# Reshaping a nanobody against a GCN5-related acetyltransferase

Our target is a GCN5-related N-acetyltransferase from Clostridiaceae, or possibly one domain of it. The site combines an N-terminal strand, a neighbouring helical surface and the loops around them.

Here is the target: MNDIQFRSVKLEDLHRLKNIYTYYIENSTATFHINKISDDEMKKILFSEDNLYESFVIMDGNKIIGYVLLAPYSKREAFRISAEVTIYLDNNVTSKGIGYIALEFIEEVARKKGIRTLLSLICGENYKSVKLFEKAGFYKCAHMKNVGKKFDRILDLLIYEKELL

And here is our starting nanobody: QVQLQESGGGLVQAGGSLRLSCAASGTIVRRNPNGWYRQAPGKERELVAGIDRYGSERYADSVKGRFTISRDNAKNTVYLQMNSLKPEDTAVYYCAVLDISGEDGEVWRLYWGQGTQVTVSS

A model of the two together, with the target as the first chain:
């Protein structure tokens, strides 16, 4: 954790980032995707035609250790003052605080883009994400019970919110 | 480019207190230091406390109620008041700032100070 940098994702990052995400698809409830996704699906997640939304790699030196992004909360135009925040770190990253730094980064990006509200959709059992987002000043604004199923378990969805000043 | 300098570390007995300071210097200081991290031997660096540009404070669970972050924007300085110190708090403490790197502004970089040692004896 000596040389942390953030830059926009490039197409050449696709396979590395897909590998990071696929680990969580297969081994966790940190995502509600159940089956691994195609290159085209990952491209749609990472690359938006709308400049309001953007994805960034998290670097340690020259090594990609994760990514953070802004995505639409909803297609409807009224919600363009909001964005969903997503962070995924390589499962071998043990440094505490990288998630917090990534949130600080993406909040500044969001403010520069004119976004007023950030949302994070977190599986109810994902206590690490809950603690991270609470540490970053997000508050729980919704708890949807029994709305998902993965690994033969019924899952809750929490929504965390931060209004940007 | 910004440079960060920590001070105020030292050796203290359990239950004691220390106050760390981190000053930003350089001819172009775009952002004040906004976080304290620590690294114990053989462990990864971890967030201890953060303060955003609007004054909202955040703390690691292990230090809540004992540590207080504060900032003096006029001096480009962030402070960490550490009370009720425990041997588990022994680490090198670093301040940090996340800021734009280079002239084109396309890369953001996390800048670190050199660190100050805090040692808490039992």
């Amino acid at each position: 954790m000596n040389d942390i940098q953030f830059r926009s994702v490039k197409l050449e990052d696709l396979h590395r980032l897909k590998n990071i995400y696929t680990y969580y698809i297969e081994n966790s409830t940190a995502t509600f995707h159940i089956n691994k996704i195609s290159d085209d699906e990952m491209k749609k997640i990472l690359f938006s035609e709308d400049n309001l939304y953007e994805s960034f790699v998290i670097m340690d030196g020259n090594k990609i250790i994760g990514y953070v992004l802004l995505a639409p909360y909803s297609k409807r135009e009224a919600f363009r003052i909001s964005a969903e925040v997503t962070i995924y770190l390589d499962n071998n990253v043990t440094s505490k605080g990288i998630g917090y730094i990534a949130l600080e980064f993406i909040e500044e990006v969001a403010r520069k883009k004119g976004i007023r509200t950030l949302l994070s959709l977190i599986c109810g059992e994902n206590y690490k994400s809950v603690k991270l987002f609470e540490k970053a000043g997000f508050y729980k604004c919704a708890h949807m019970k029994n709305v998902g199923k993965k690994f033969d378990r019924i899952l809750d969805l929490l929504i965390y919110e931060k209004e940007l000043l | 480019q910004v440079q960060l300098q920590e001070s105020g570390g030292g050796l203290v007995q359990a239950g004691g207190s220390l106050r760390l300071s981190c000053a930003a210097s350089g001819t172009i200081v775009r952002r004040n230091p906004n976080g304290w991290y620590r690294q114990a031997p053989g462990k990864e660096r971890e967030l201890v406390a953060g303060i955003d540009r609007y004054g909202s404070e955040r703390y690691a669970d292990s230090v809540k109620g004992r540590f207080t972050i504060s900032r003096d924007n006029a001096k480009n300085t962030v402070y960490l008041q550490m009370n009720s110190l425990k041997p588990e708090d022994t680490a090198v403490y670093y301040c940090a700032v996340l800021d734009i790197s280079g002239e084109d502004g396309e890369v953001w970089r996390l800048y670190w100070g050199q660190g100050t040692q805090v040692t808490v004896s039992s």

Numbering runs sequentially along each chain, without an antibody scheme. Every structure and binding change we discuss comes from a computer model judging predicted interfaces, and none is measured.

At the outset, the binder's CDR3 pairs backbone to backbone with the target's I4 and F6. CDR1 and CDR2 reach the helix carrying the target's E104, E108 and R111, and framework residues lie against its Y100 and I101. Each mutant is built from the best design so far, the incumbent, and compared with it. Mutations always refer to the binder.

## L98->F/R109->H

With these two CDR3 mutations, predicted affinity decreases sharply. In the incumbent, L98 rests against the target's F6, E104 and F105, while R109 forms a salt bridge with the target's D3 and a hydrogen bond to its Q5. Phenylalanine needs more room, and histidine is shorter than arginine and mostly neutral. Either could matter, but the model cannot place this mutant reliably. We keep the starting design.

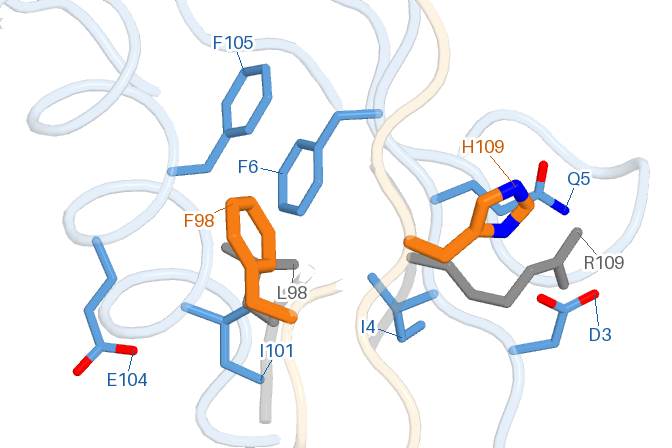
L98->F/R109->H beside the target's D3, Q5, F6 and F105, with old side chains gray, new ones orange and target residues blue. Each close-up shows one of several predicted models, with close polar atoms joined by dashes; the text counts only contacts that most of the models share.

## Y54->F/W108->Y

This pair ranks higher and becomes the incumbent. In CDR2, F54 stays against the target's R111 but gives up the tyrosine's hydrogen bond to the backbone of target L165. In CDR3, Y108 keeps tryptophan's backbone pairing with target F6 and its packing on F6 and F105.

Elsewhere, the binder's P33 picks up target E108 and its I100 gains a backbone hydrogen bond to target K112, while its D61 loses a salt bridge to target K131. The interface may be settling differently, and neither mutation can claim the gain alone.

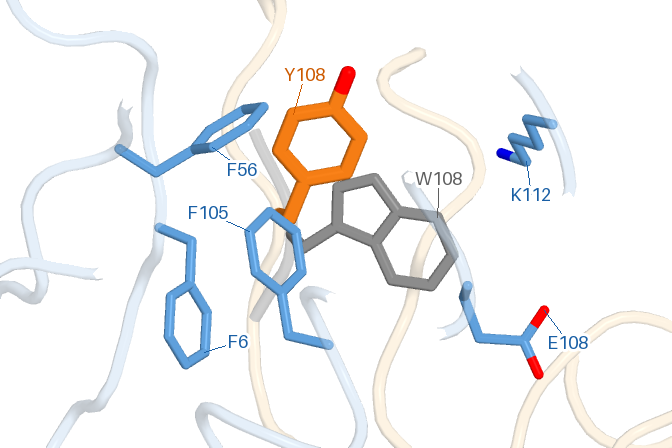
W108->Y with the target's F6, F56 and F105.

## E106->V/L110->W

These CDR3 changes are predicted to be very harmful, and we drop them. The binder's E106 only grazes the target's F6 and R7, but L110 pairs with the backbone of target I4 and nestles against I4 and I101. With no dependable pose for the mutant, we can only suspect that tryptophan is too large for that aliphatic patch.

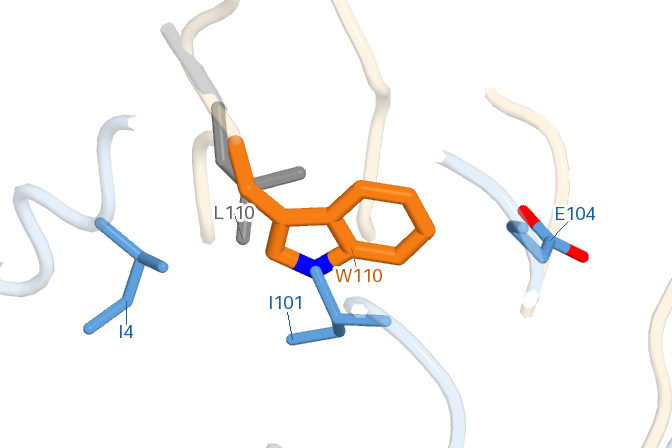
L110->W near the target's I4, I101 and E104.

## P33->L/F54->Y/Y108->L

Changing all three CDRs gives a mutant that ranks far lower. Before the change, P33 touches the target's E104 and E108, F54 its R111, and Y108 its F6 and F105. The new binding geometry is unresolved. Tyrosine 54 was compatible with the starting pose, so suspicion falls more on the loss of proline's rigidity or on the leucine at 108. The incumbent stands.

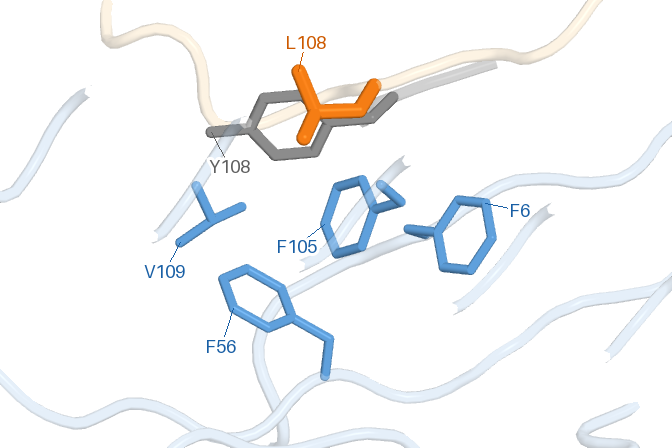
Y108->L among the target's F6, F56, F105 and V109.

## D52->P/L98->Y/E106->D

Here predicted affinity decreases steeply, and nothing carries forward. In CDR2, D52 sits near the like charge of target E108 but forms a salt bridge with target R111. Proline removes that charge and constrains the backbone. Tyrosine 98 brings a bulky ring to the target's F6 and F105, while E106->D shortens a peripheral side chain. No convincing complex emerges to help us separate these effects.

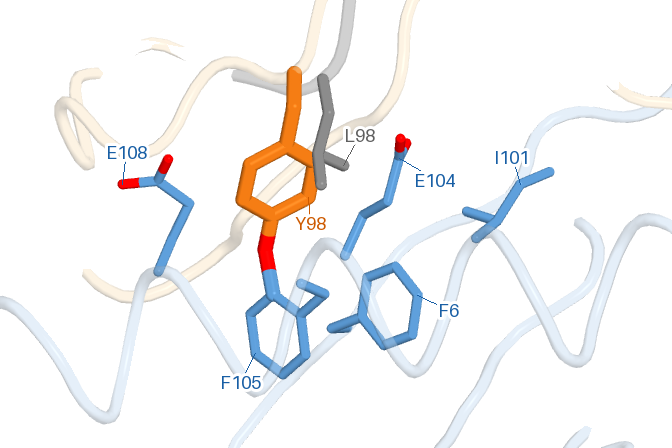
L98->Y facing the target's F6, I101, E104 and F105.

## F54->V/R109->E

This mutant also ranks far below the incumbent. Valine offers less surface than the ring that lay against target R111. Glutamate reverses the charge that paired with target D3, so repulsion is a plausible explanation, though the model offers no firm pose in which to check it. We discard both.

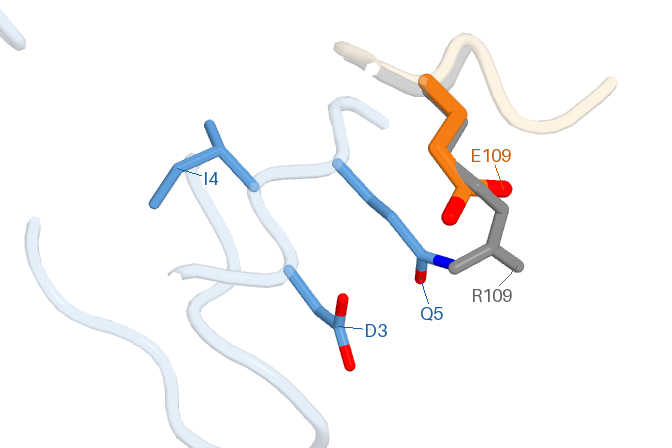
R109->E alongside the target's D3, I4 and Q5.

## L98->D/S101->H

Together these CDR3 mutations are predicted to be strongly harmful. The binder's S101 merely brushes target K112, whereas L98 covers target F6 and F105, next to E104. Aspartate would put a negative charge between aromatic rings and another acid, making it the likelier culprit. The mutant's placement is uncertain, and the incumbent stays.

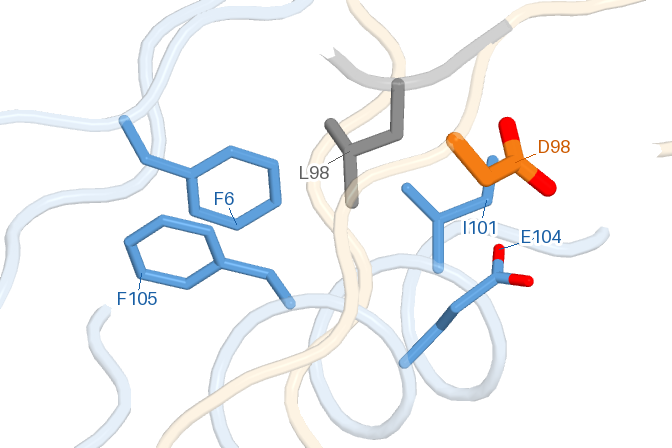
L98->D, laid onto the earlier design's pose, with the target's F6, E104 and F105.

## I100->L/Y108->V

Predicted affinity increases, and we carry both CDR3 mutations forward. L100 still touches target E108, and exchanges isoleucine's contacts with target K112 for packing on target F105. V108 preserves the backbone pairing with target F6 and still touches both F6 and F105. In the framework, W112 gains a hydrogen bond to the backbone of target M1.

So binder position 108 does not need a ring. Valine's preference for strand conformations may suit the pairing, although we cannot divide the credit between the mutations.

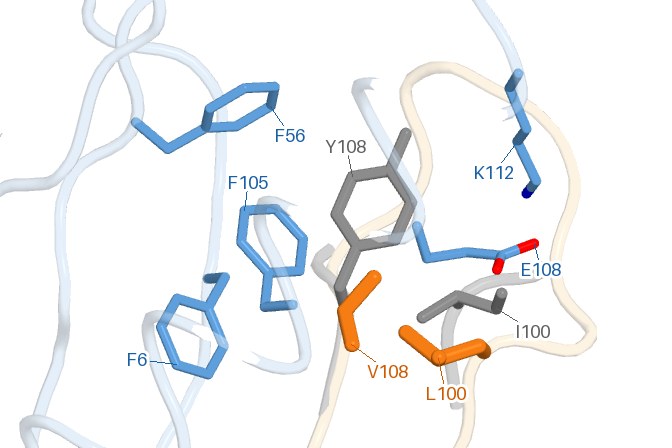
I100->L/Y108->V around the target's F6, F105, E108 and K112.

## S101->Q/V107->I

These CDR3 substitutions are predicted to be harmless, leaving the ranking about level. Neither serine nor glutamine at binder position 101 holds a lasting contact, and I107 leans on target Q5 just as valine does. The extra atoms find no new partner, and we retain the incumbent.

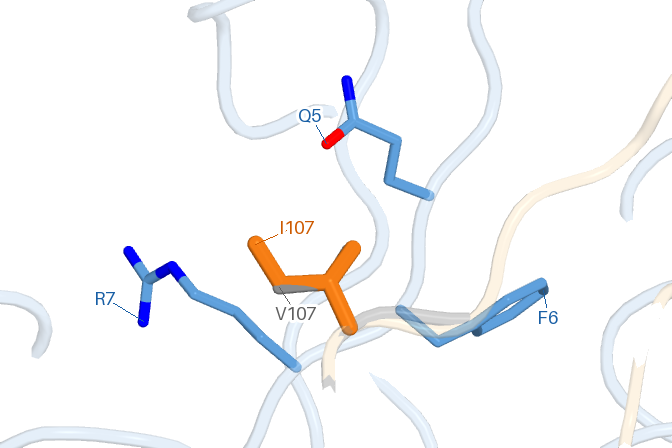
V107->I next to the target's Q5, F6 and R7.

## F54->L/L110->F

This combination ranks much lower, so we set it aside. In the incumbent, F54 touches the target's R111 and L165, but leucine keeps only L165. A flat ring may be the better partner for arginine. F110 retains the backbone pairing with target I4 and the packing on I4 and I101, while the binder's W112 shifts its hydrogen bond from target M1 to N2. These modest changes do not fully explain so large a fall.

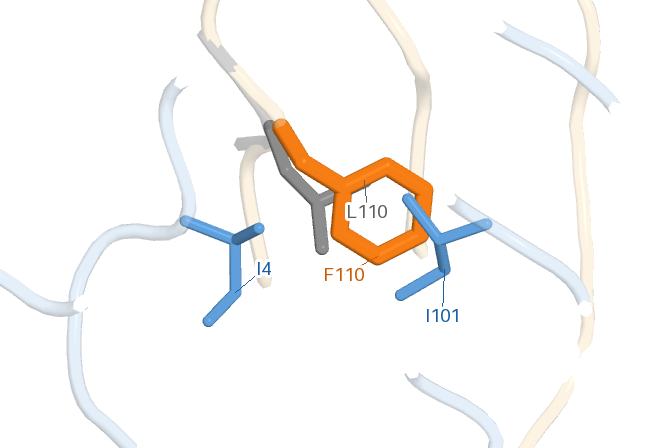
L110->F against the target's I4 and I101.

## R58->Q/G102->L

Predicted affinity decreases with this pair, and the incumbent remains. In CDR2, R58 lies against target Y100 and hydrogen-bonds to the backbone of target K135. Glutamine loses both interactions and simply touches K135, which apparently outweighs any relief from removing a positive charge near target K162. In CDR3, L102 only skims target K112, as glycine does.

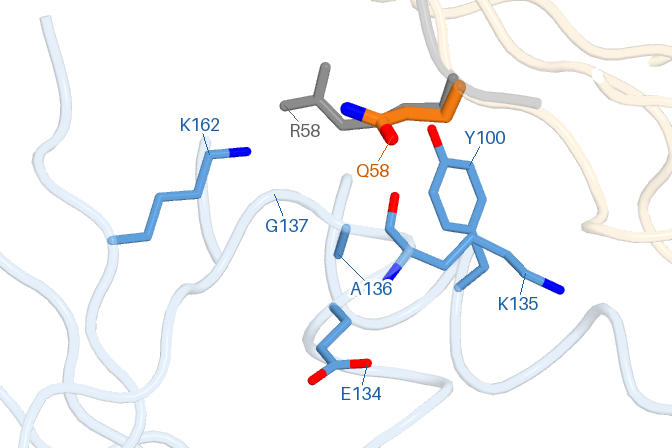
R58->Q near the target's Y100, K135, A136 and K162.

## P33->Y/V108->L

These mutations are predicted to be very harmful. Y33 keeps proline's contact with target E104 and adds target Y100. L108 keeps the backbone pairing and touches target F105, but loses its packing on F6, and the binder's W112 loses its hydrogen bond to target M1. A larger side chain need not pack better. Leucine 108 has now appeared twice, both times with proline 33 replaced, so we cannot tell which is responsible. Neither is kept.

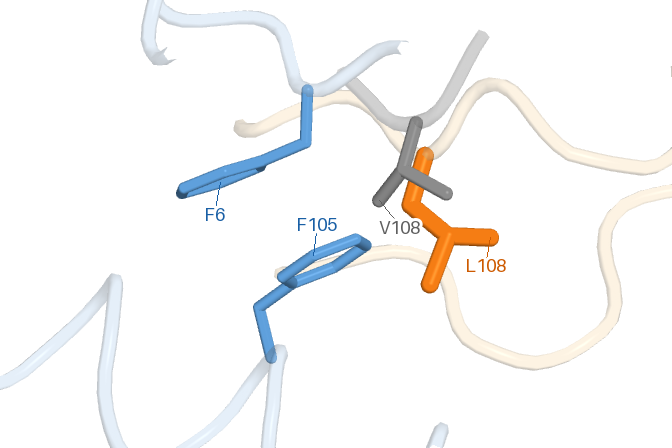
V108->L with the target's F6 and F105.

## G50->D/Y59->V/L98->F

This triple mutant ranks far lower and is dropped. In CDR2, G50 lies just within reach of target Y100, where aspartate would add bulk and charge, while Y59 has no persistent contact. L98 fits among the target's F6, I101, E104 and F105. The model settles on no pose, as happened with the earlier phenylalanine at 98, which suggests a snug space without proving it.

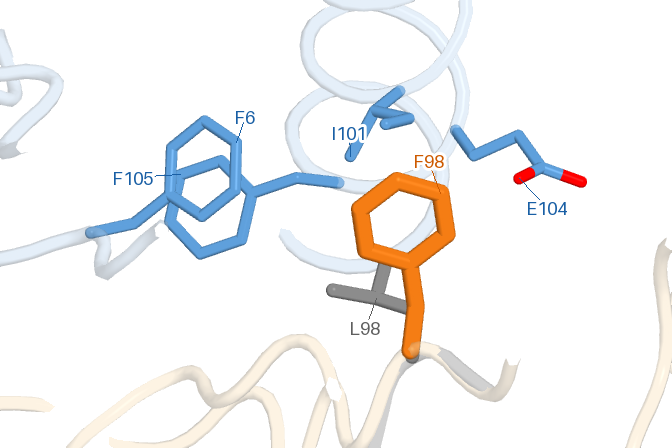
L98->F, laid onto the earlier design's pose, among the target's F6, I101, E104 and F105.

## R53->P/R109->K/L110->F

We see a large decrease in predicted affinity, with no trustworthy structure. Proline removes the salt bridge from R53 in CDR2 to target E108. Lysine keeps a positive charge for target D3, though with different reach and geometry, and phenylalanine again enlarges the residue facing target I4 and I101. Any of the three could contribute, and we keep the incumbent.

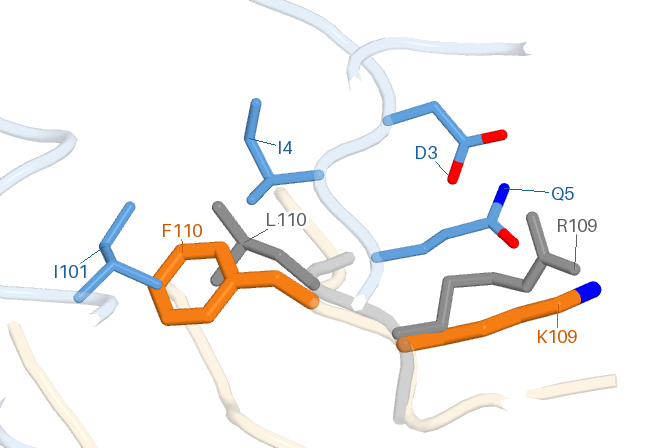
L110->F/R109->K along the target's D3, I4, Q5 and I101.

## P33->D/G50->S

This pair is predicted to be severely harmful and goes no further. P33 rests on target E104, so aspartate would bring two acids together while loosening CDR1. Serine adds a side chain where G50 approaches target Y100. Both explanations remain guesses, because the mutant has no well-defined pose.

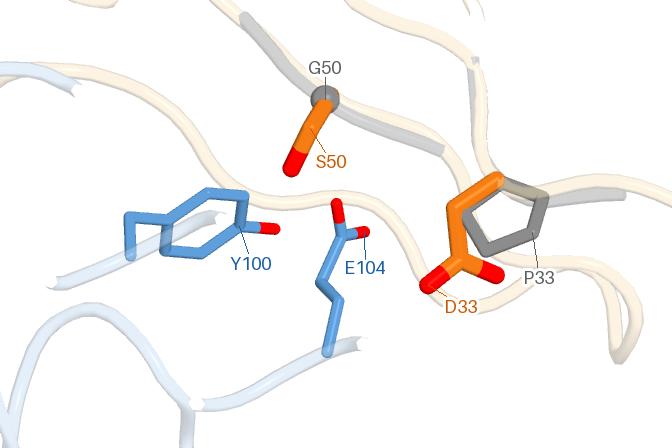
P33->D/G50->S, laid onto the earlier design's pose, by the target's Y100 and E104.

## G102->D/R109->N

The mutant ranks well below the incumbent, a large loss, and we discard it. Aspartate might complement target K112, but G102 hardly reaches that lysine, and glycine's flexibility may matter to the loop. Asparagine cannot replace the salt bridge from R109 to target D3. The predicted complex is too uncertain to show which matters more.

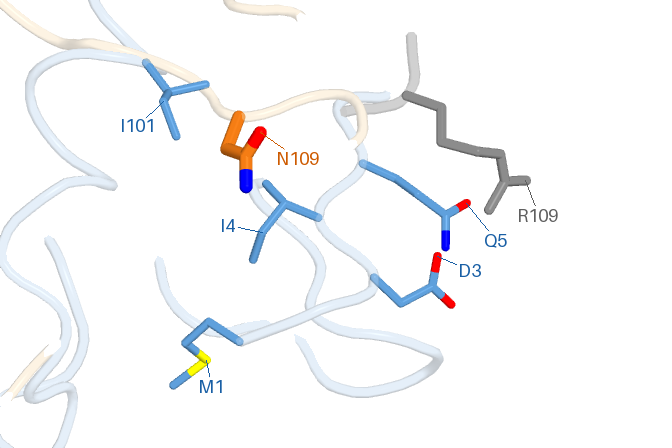
R109->N, laid onto the earlier design's pose, near the target's D3, I4 and Q5.

## I28->S/E57->T/L100->I

These three are predicted to be helpful, giving us a new incumbent. Binder positions 28 in CDR1 and 57 in CDR2 have no steady target contact before or after. I100 gives up target F105, keeps target E108 and restores the backbone hydrogen bond to target K112. Notice that the opposite swap was also part of an improvement. We therefore cannot call isoleucine better in itself, and the two noncontacting mutations may act indirectly.

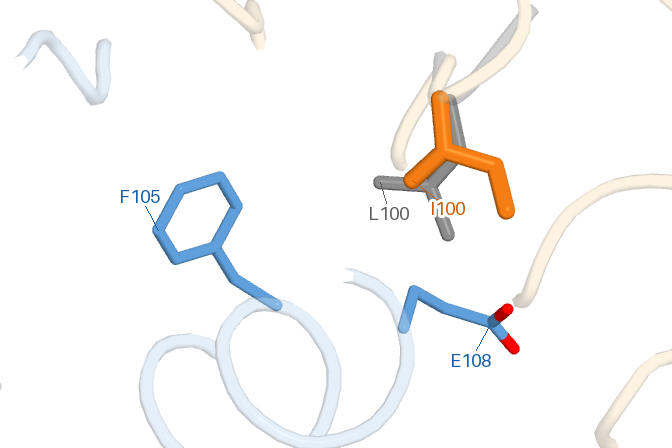
L100->I beside the target's F105 and E108.

## What this target wants from a binder

That last mutant is our best design overall: QVQLQESGGGLVQAGGSLRLSCAASGTSVRRNPNGWYRQAPGKERELVAGIDRFGSTRYADSVKGRFTISRDNAKNTVYLQMNSLKPEDTAVYYCAVLDISGEDGEVVRLYWGQGTQVTVSS

It differs from the start by I28->S/Y54->F/E57->T/W108->V, ranks far higher, and has a confidently predicted interface.

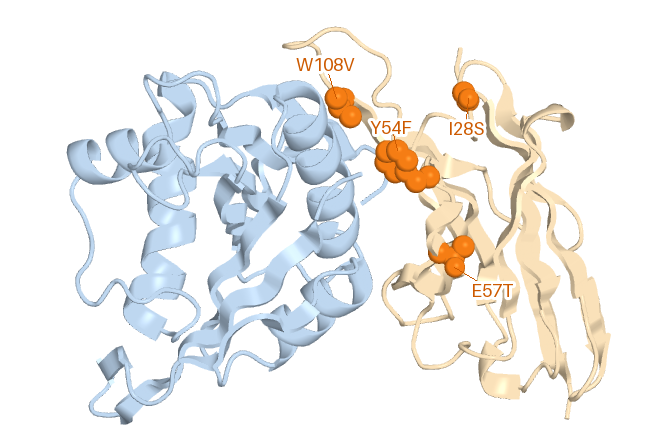
The final complex, with the target pale blue, the binder pale orange and side chains that differ from the start as orange spheres.

Every mutant changes several residues, so these lessons are patterns and not isolated effects. The predictions favor a CDR3 that pairs with the target's strand at I4 and F6, with compact hydrophobic side chains covering the target's I4, F6, I101 and F105. On the binder, that means leucine at 98 and 110, valine at 108, and isoleucine or leucine at 100.

Around this core, they favor the binder's R109 for target D3, R53 for target E108, and R58 for the backbone of target K135. An aromatic ring at binder position 54 suits target R111, and the framework's Y37 and L47 cover target I101 and Y100. Binder positions 101 and 107 appear to tolerate modest changes.

The predictions argue against rings at binder positions 98 and 110, leucine at 108, and replacing P33, G50 or those three arginines. They also disfavor acids at 33, 98 and 109, where the target already presents negative charge.